# Nanobody designs against a bacterial ferredoxin

The starting design is a 121-residue nanobody (VHH) with no reliable modelled placement on its target, a bacterial ferredoxin. Every structure and every shift in binding described here comes from computation, not experiment.

Target sequence: MDNDPFQSLVKKLKIKPGVKHIFLCADQRRAKCCSYEDGMKSWDYLKNRTAELVREEKINVLRTKANCLRFCFKGPIIVIYPDAVWYHSCTPVVIEKILERHIKQGKVVKEYEINLRFLGKK

Starting design: EVQLVESGGGLVQPGGSLRLSCAASGSTSDIINMAWYRQAPGKGRELVAGIYFYGNKFYADSVKGRFTISRDNAKNTLYLQMNSLRPEDTAVYYCAFRAFIPDGDGVKNYWGQGTLVTVSS

Predicted starting complex, target first:
């Protein structure tokens, strides 16, 4: 177990059930949800800020740059799993609000939440 | 712009107390986070305590139960009450504010010049 490379990476990244994972659309070949520049500014902010939270405050959170989340309106777009909450207009300012309220306090930032309406309800 | 001036440092005996203040001036309406960092001789700068956007607070394990961070919105001032001081708390203490950039995108970090705290017999 202790010499297993997979378990070493799991320990290093602190992967466990329930850890929050932030996916941000950025670095897309076509700028559909937002400009390339805006997406990369938001990604750079998210990357640096989550690294600070892990290092300085010991808060376990993962992040991934997704080229496209297929939600091509009012970007940058973030989705957070396992919560399955989607956010629009994720500028660095909005990302900071999400980190402080959603990641640290478990509370959705309602102002920027994408309201999902599911087809098939009676 | 935000300008930060720390005060309240000095020499204190082990077990003593000090209260650090950080006065903020300038365009302070866009401040997101406020924090105290410290840097001991020969060591890197470390986060001591913070007050964040929604009022949530953080304390480093080494200071929990001894230090209290607070703010006075009317005076636009950040405080660090340091009790039960130890020689290991000897450092230059810096306040840091993170603020939104009004005409741009993103955020900017502002640092004070620091105030020295020495805990020695």
């Amino acid at each position: 177990m202790d010499n297993d490379p997979f378990q070493s990476l799991v320990k290093k990244l602190k992967i466990k059930p329930g850890v929050k994972h932030i996916f941000l659309c950025a670095d897309q070949r076509r700028a559909k949800c937002c400009s390339y520049e805006d997406g990369m500014k938001s990604w750079d902010y998210l990357k640096n800020r989550t690294a600070e939270l892990v290092r300085e405050e010991k808060i376990n959170v993962l992040r991934t740059k997704a080229n496209c989340l297929r939600f091509c309106f009012k970007g940058p777009i973030i989705v957070i799993y396992p919560d399955a909450v989607w956010y629009h207009s994720c500028t660095p300012v909005v990302i900071e609000k999400i980190l402080e309220r959603h990641i640290k306090q478990g509370k959705v930032v309602k102002e920027y939440e994408i309201n999902l309406r599911f087809l098939g309800k009676k | 712009e935000v300008q930060l001036v720390e005060s309240g440092g000095g020499l204190v005996q082990p077990g003593g107390s000090l209260r650090l203040s950080c006065a903020a001036s300038g365009s302070t309406s866009d401040i997101i986070n406020m924090a105290w960092y410290r840097q001991a001789p020969g060591k890197g700068r470390e986060l001591v305590a913070g007050i964040y956007f929604y009022g949530n607070k953080f304390y480093a394990d080494s200071v929990k139960g001894r230090f209290t961070i607070s703010r006075d919105n009317a005076k636009n001032t950040l405080y660090l009450q340091m009790n039960s001081l130890r020689p290991e708390d000897t450092a230059v203490y810096y306040c840091a504010f993170r603020a939104f950039i009004p005409d741009g995108d993103g955020v900017k970090n502002y640092w004070g010049q620091g105030t020295l705290v020495t805990v020695s017999s």

Residues are numbered sequentially along each chain, not by an antibody scheme. Each design is made from, and compared with, the best sequence so far, called the parent sequence.

Design 1. The changes are Y54I and N56Q in CDR2 and F100I in CDR3, at positions with no assignable contacts. Predicted affinity falls. The nanobody still has no dependable placement, so the structure cannot explain the loss, and the starting design remains the parent sequence.

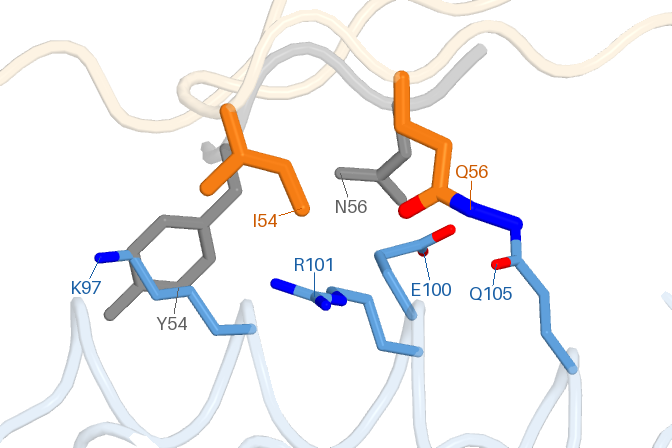
Y54I and N56Q, with the old binder overlaid on the new pose, old side chains in gray, new ones in orange and target K97, E100, R101 and Q105 in blue. Only one of the repeated predictions is pictured each time, with dashes for its possible hydrogen bonds; the discussion ignores those that don't recur across predictions.

Design 2. Y52W enlarges an aromatic ring in CDR2, and G106D adds a charge to CDR3. Neither original residue has a known partner. Predicted binding is reduced, and both changes are dropped. The pose stays uncertain, leaving no clue as to which is responsible.

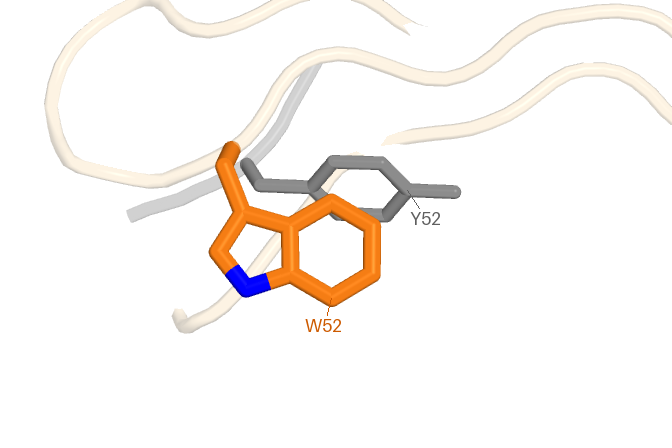
Y52W, with the old binder overlaid on the new pose and no target residue near enough to draw.

Design 3. I32L shifts the branch point of a CDR1 side chain whose contacts are undefined. Predicted affinity rises, and this becomes the parent sequence. The nanobody now takes a definite position, with its L32 against target V93 and E96. Leucine branches farther from the backbone than isoleucine and may fit this helical surface more easily.

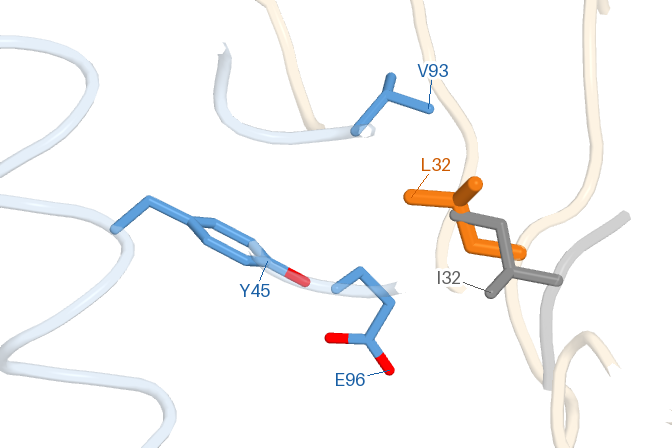
I32L beside target Y45, V93 and E96.

Design 4. Y52E and Y54L replace two CDR2 tyrosines. In the parent sequence, Y52 lies against target E57 and E100 and hydrogen-bonds to E57, while Y54 rests on target K97 and R101. Predicted affinity falls sharply, and the pair is set aside. No reliable pose remains. Repulsion between the new glutamate and the target's acidic residues is plausible, though this design cannot separate the two changes.

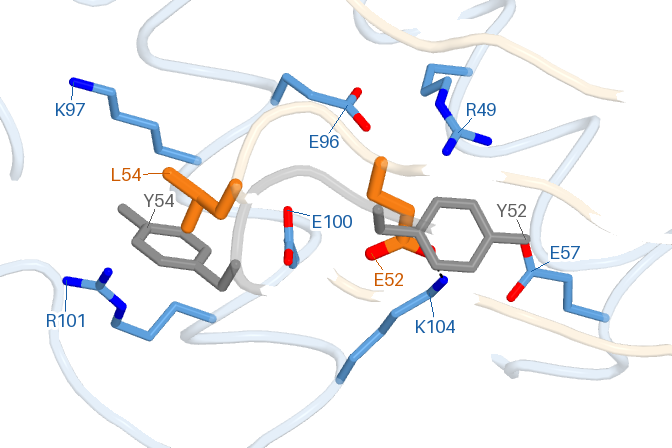
Y52E and Y54L among target R49, E57, E96, K97, E100, R101 and K104.

Design 5. Y52H puts a smaller ring in place of the tyrosine that meets target E57 and E100. Predicted binding is greatly reduced, so tyrosine stays. The nanobody loses its defined placement. Histidine can form hydrogen bonds, but probably lacks the reach and packing surface of tyrosine.

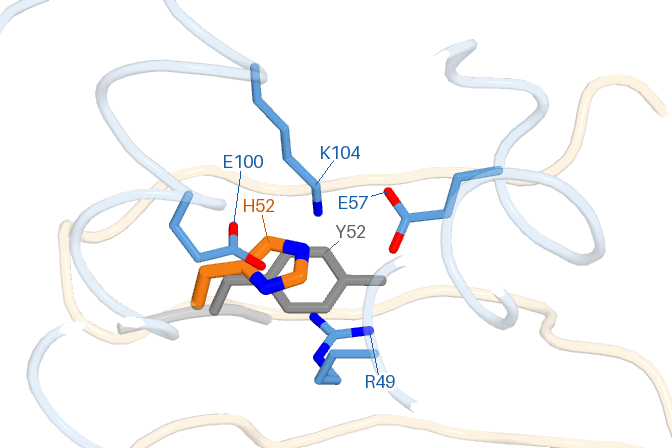
Y52H near target R49, E57, E100 and K104.

Design 6. Y54S removes the ring lying on target K97 and R101, and V107M lengthens a CDR3 side chain that touches target Y45 and P92. The result is a large fall in predicted affinity, and neither change is kept. The pose becomes uncertain. Serine may offer too little surface, or methionine may crowd its site, but neither effect is isolated.

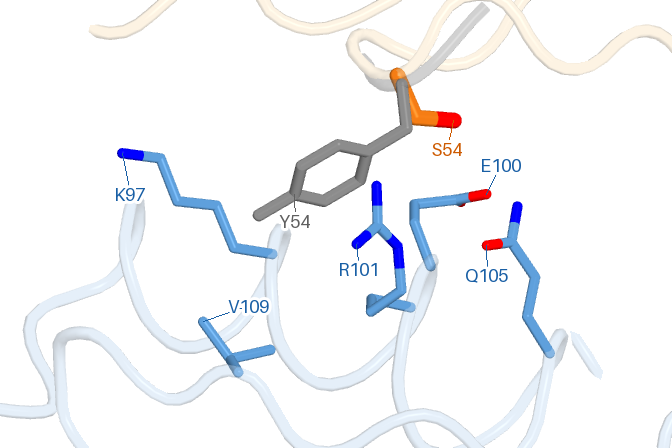
Y54S, overlaid on the parent's pose, with target K97, E100, R101, Q105 and V109.

Design 7. Y52E is made alone, replacing the side chain that contacts target E57 and E100. Predicted affinity falls steeply, and the parent sequence stands. The complex has no dependable arrangement. Losing the ring and bringing a carboxylate toward two others are likely causes, and this change could by itself account for design 4.

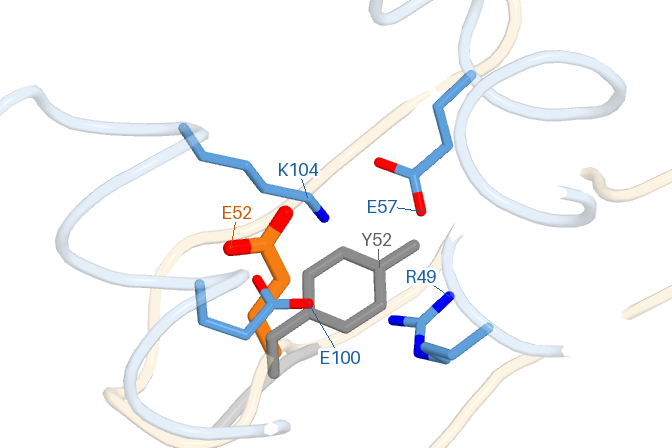
Y52E, overlaid on the parent's pose, with target R49, E57, E100 and K104.

Design 8. Y54L is paired with N56S. Beforehand, binder Y54 contacts target K97 and R101, and binder N56 hydrogen-bonds to target E100. Predicted binding is improved, and both changes enter the parent sequence. The new L54 lies against target K97 and E100, positions 54 and 56 both make backbone hydrogen bonds with E100, and S56 also hydrogen-bonds to target E100 and Q105. Binder Y52 gains contact with target L53 and a hydrogen bond to target K104. The smaller side chains may let CDR2 settle closer to the helix, but the credit belongs to the pair.

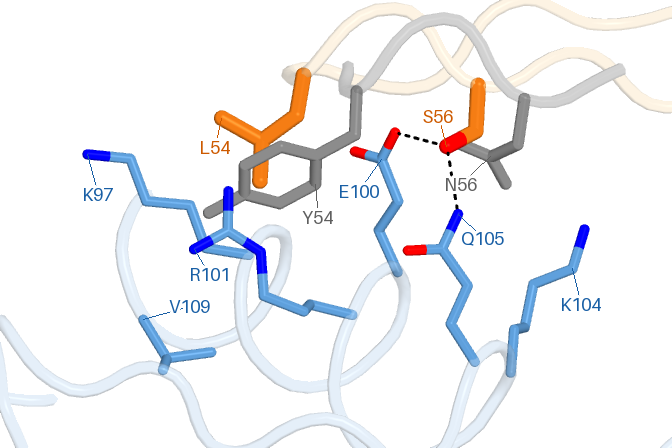
Y54L and N56S with target K97, E100, R101, K104, Q105 and V109.

Design 9. Y52E is applied to the new parent sequence, where the tyrosine touches target L53, E57, E100 and K104 and hydrogen-bonds to E57 and K104. Predicted binding is strongly reduced, and the change is discarded. No trustworthy pose is found, which suggests that the remodelled CDR2 still depends on this tyrosine.

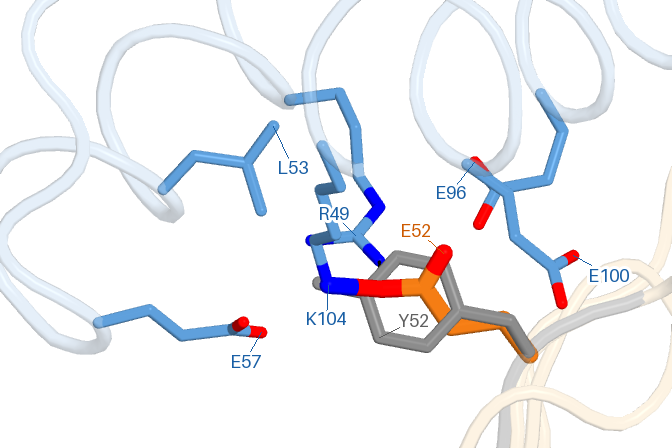
Y52E among target R49, L53, E57, E96, E100 and K104.

Design 10. N33R replaces a CDR1 asparagine that hydrogen-bonds to target Y45 and E96. Predicted affinity falls a long way, leaving the parent sequence as it is. The arginine makes neither bond and only grazes target E52 and E56. Nearby contacts shift too: binder L32 leaves target P92, and binder Y52 trades target L53 for R49. Arginine is probably too long to reproduce the close polar contacts of asparagine.

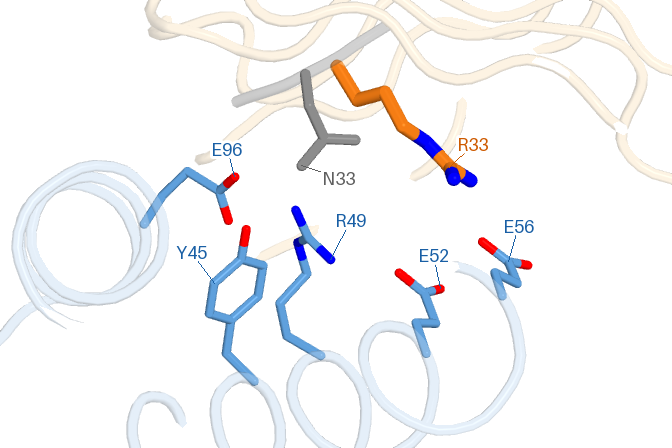
N33R with target Y45, R49, E52, E56 and E96.

Design 11. Y52E, F100Y and D105N come together. In the parent sequence, Y52 sits among target L53, E57, E100 and K104, F100 covers target P92 and V93, and D105 brushes target K41. Predicted binding is much reduced, and the set is not adopted. The new glutamate forms salt bridges with target R49 and K104 but lies close to the like charges of E57, E96 and E100, which may outweigh them. Binder Y100 keeps the phenylalanine's contacts, and N105 has no consistent partner. Given its effect alone, Y52E is the likeliest cause.

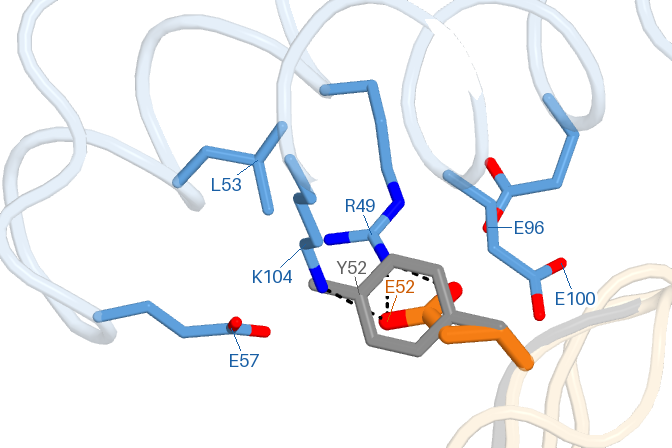
Y52E surrounded by target R49, L53, E57, E96, E100 and K104.

Design 12. The changes are L32F, Y52L and D105S. Binder L32 rests on target Y45, P92 and V93, binder Y52 hydrogen-bonds to target E57 and K104, and binder D105 scarcely reaches target K41. Predicted affinity falls heavily, and none is retained. The nanobody can no longer be placed reliably. Leucine cannot make the tyrosine's hydrogen bonds, and phenylalanine may be too bulky at position 32, but their separate effects are unknown.

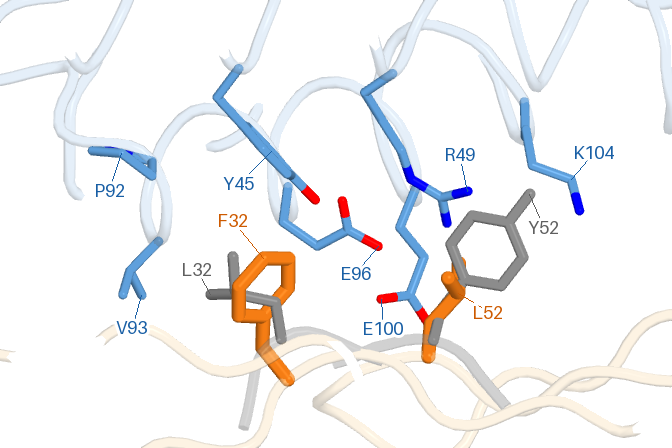
Y52L and L32F, overlaid on the parent's pose, with target Y45, R49, P92, V93, E96, E100 and K104.

Design 13. N33R is combined with F53L and F100Y. In the parent sequence, N33 hydrogen-bonds to target Y45 and E96, F53 lies on target V93, E96 and K97, and F100 covers target P92 and V93. Predicted affinity rises, and all three changes carry forward. Binder L53 loses V93 but keeps E96, K97 and a backbone hydrogen bond to target E100. Binder Y100 extends to target T91, while R33 only skims target E52. Binder Y52 now rests on target R49, E96 and E100 and hydrogen-bonds to E56. Since N33R alone is strongly unfavorable, F53L, F100Y or both probably compensate, perhaps by reseating the loops.

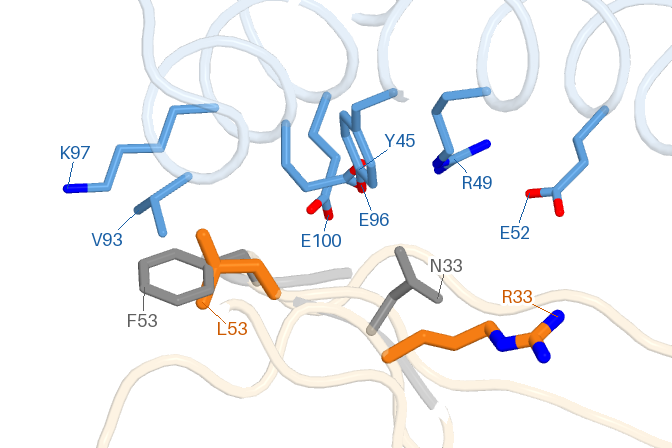
F53L and N33R with target Y45, R49, E52, V93, E96, K97 and E100.

Design 14. Y52E accompanies D105N and G106T. The tyrosine contacts target R49, E56, E96 and E100, whereas both CDR3 residues just graze target K41. Predicted binding is severely reduced, so the parent sequence holds. The glutamate again pairs with target R49 and K104 while sitting near acidic E57 and E96. Binder N105 gains a hydrogen bond to target D38, binder R33 gains a salt bridge to target E57, and T106 stays peripheral. These additions apparently cannot offset the missing ring and the nearby like charges.

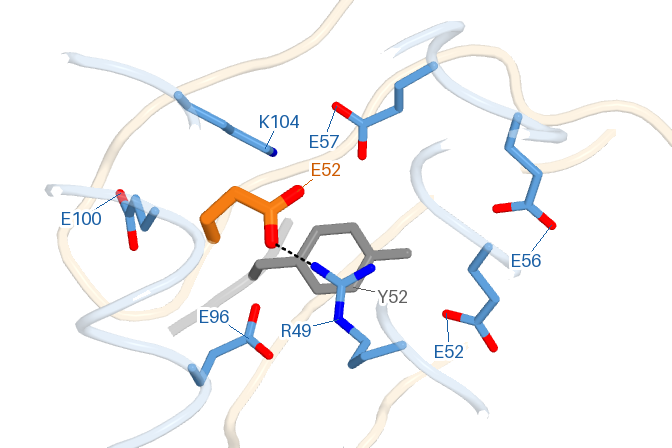
Binder change Y52E with target R49, E52, E56, E57, E96, E100 and K104.

Design 15. F58P replaces a CDR2 ring resting on target E56, and D105N neutralizes a residue in slight contact with target K41. Predicted affinity falls, and the pair is left behind. The proline touches target E57 instead, binder N105 remains marginal, and binder S56 loses a hydrogen bond to target E100. The disturbance centers on CDR2, pointing to proline as the likelier cause.

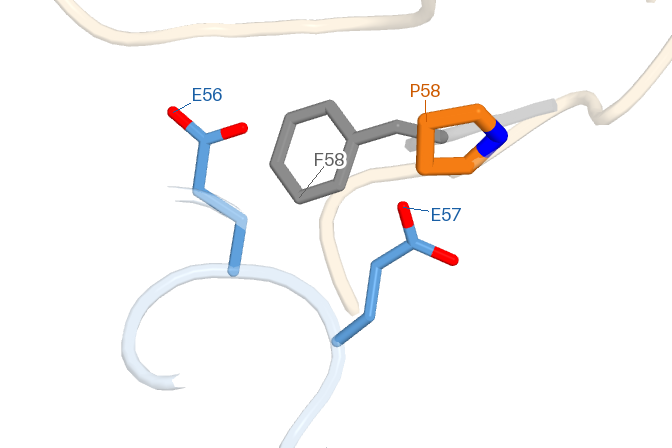
F58P beside target E56 and E57.

Design 16. D105N is made by itself, at the aspartate that hardly meets target K41. Predicted binding is essentially unchanged, and the parent sequence keeps D105. The asparagine is just as loosely engaged, so the charge here seems to contribute little.

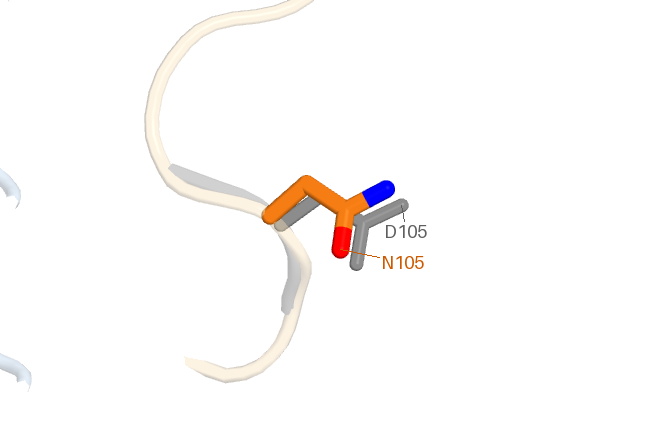
D105N, with no target residue close enough to show.

Design 17. F58P alone removes the ring that lies against target E56. Predicted binding is reduced, and phenylalanine is retained. Proline again contacts target E57, binder S56 again loses a hydrogen bond to target E100, and binder L32 leaves target P92. With design 16, this supports F58P as the source of the loss in design 15. Proline has less surface and no backbone NH, and may distort the strand leading out of CDR2.

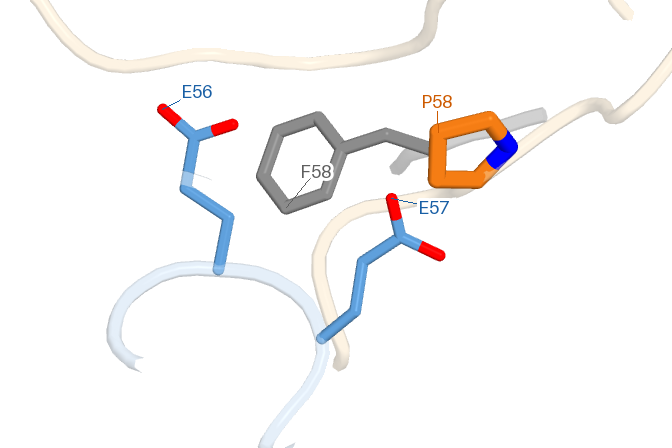
F58P with target E56 and E57.

The best sequence overall is design 13, which carries I32L, N33R, F53L, Y54L, N56S and F100Y. Its predicted binding is greatly improved over the start, although the modelled interface is only moderately certain.

Final design: EVQLVESGGGLVQPGGSLRLSCAASGSTSDILRMAWYRQAPGKGRELVAGIYLLGSKFYADSVKGRFTISRDNAKNTLYLQMNSLRPEDTAVYYCAFRAYIPDGDGVKNYWGQGTLVTVSS

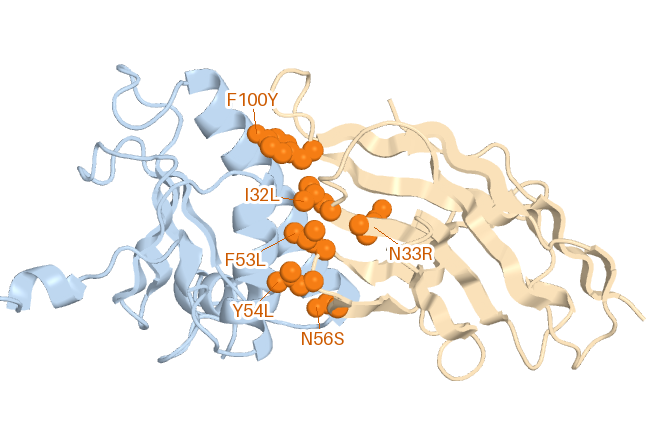
The whole final complex, with the target in pale blue, the binder in pale orange and side chains that differ from the start as orange spheres.

The predictions favor a binder that meets this charged, mostly helical site largely with uncharged side chains. CDR2 carries much of the interface. At binder position 52 they favor tyrosine, which can lie along charged side chains and hydrogen-bond among them; every design that replaces it fares worse. Binder residues 53 to 56 gather around target E100 through backbone hydrogen bonds. Leucines at 53 and 54 and a small, polar serine at 56 suit that arrangement, though their support comes only from combined changes. At position 58, phenylalanine is preferred to proline.

The less polar patch of target Y45, P92 and V93 is covered by binder L32, Y100 and V107. The predictions favor leucine over isoleucine at 32, and the best design has an aromatic ring at 100 and a compact hydrophobic residue at 107. Binder R98 also forms a salt bridge with target E52, though its value is untested, while position 105 accepts aspartate or asparagine.

The predictions argue against glutamate or histidine at binder position 52, proline at 58, and arginine at 33 without its accompanying changes. On a surface where positive and negative residues sit side by side, a new salt bridge does not ensure higher predicted affinity, especially when it costs an aromatic contact.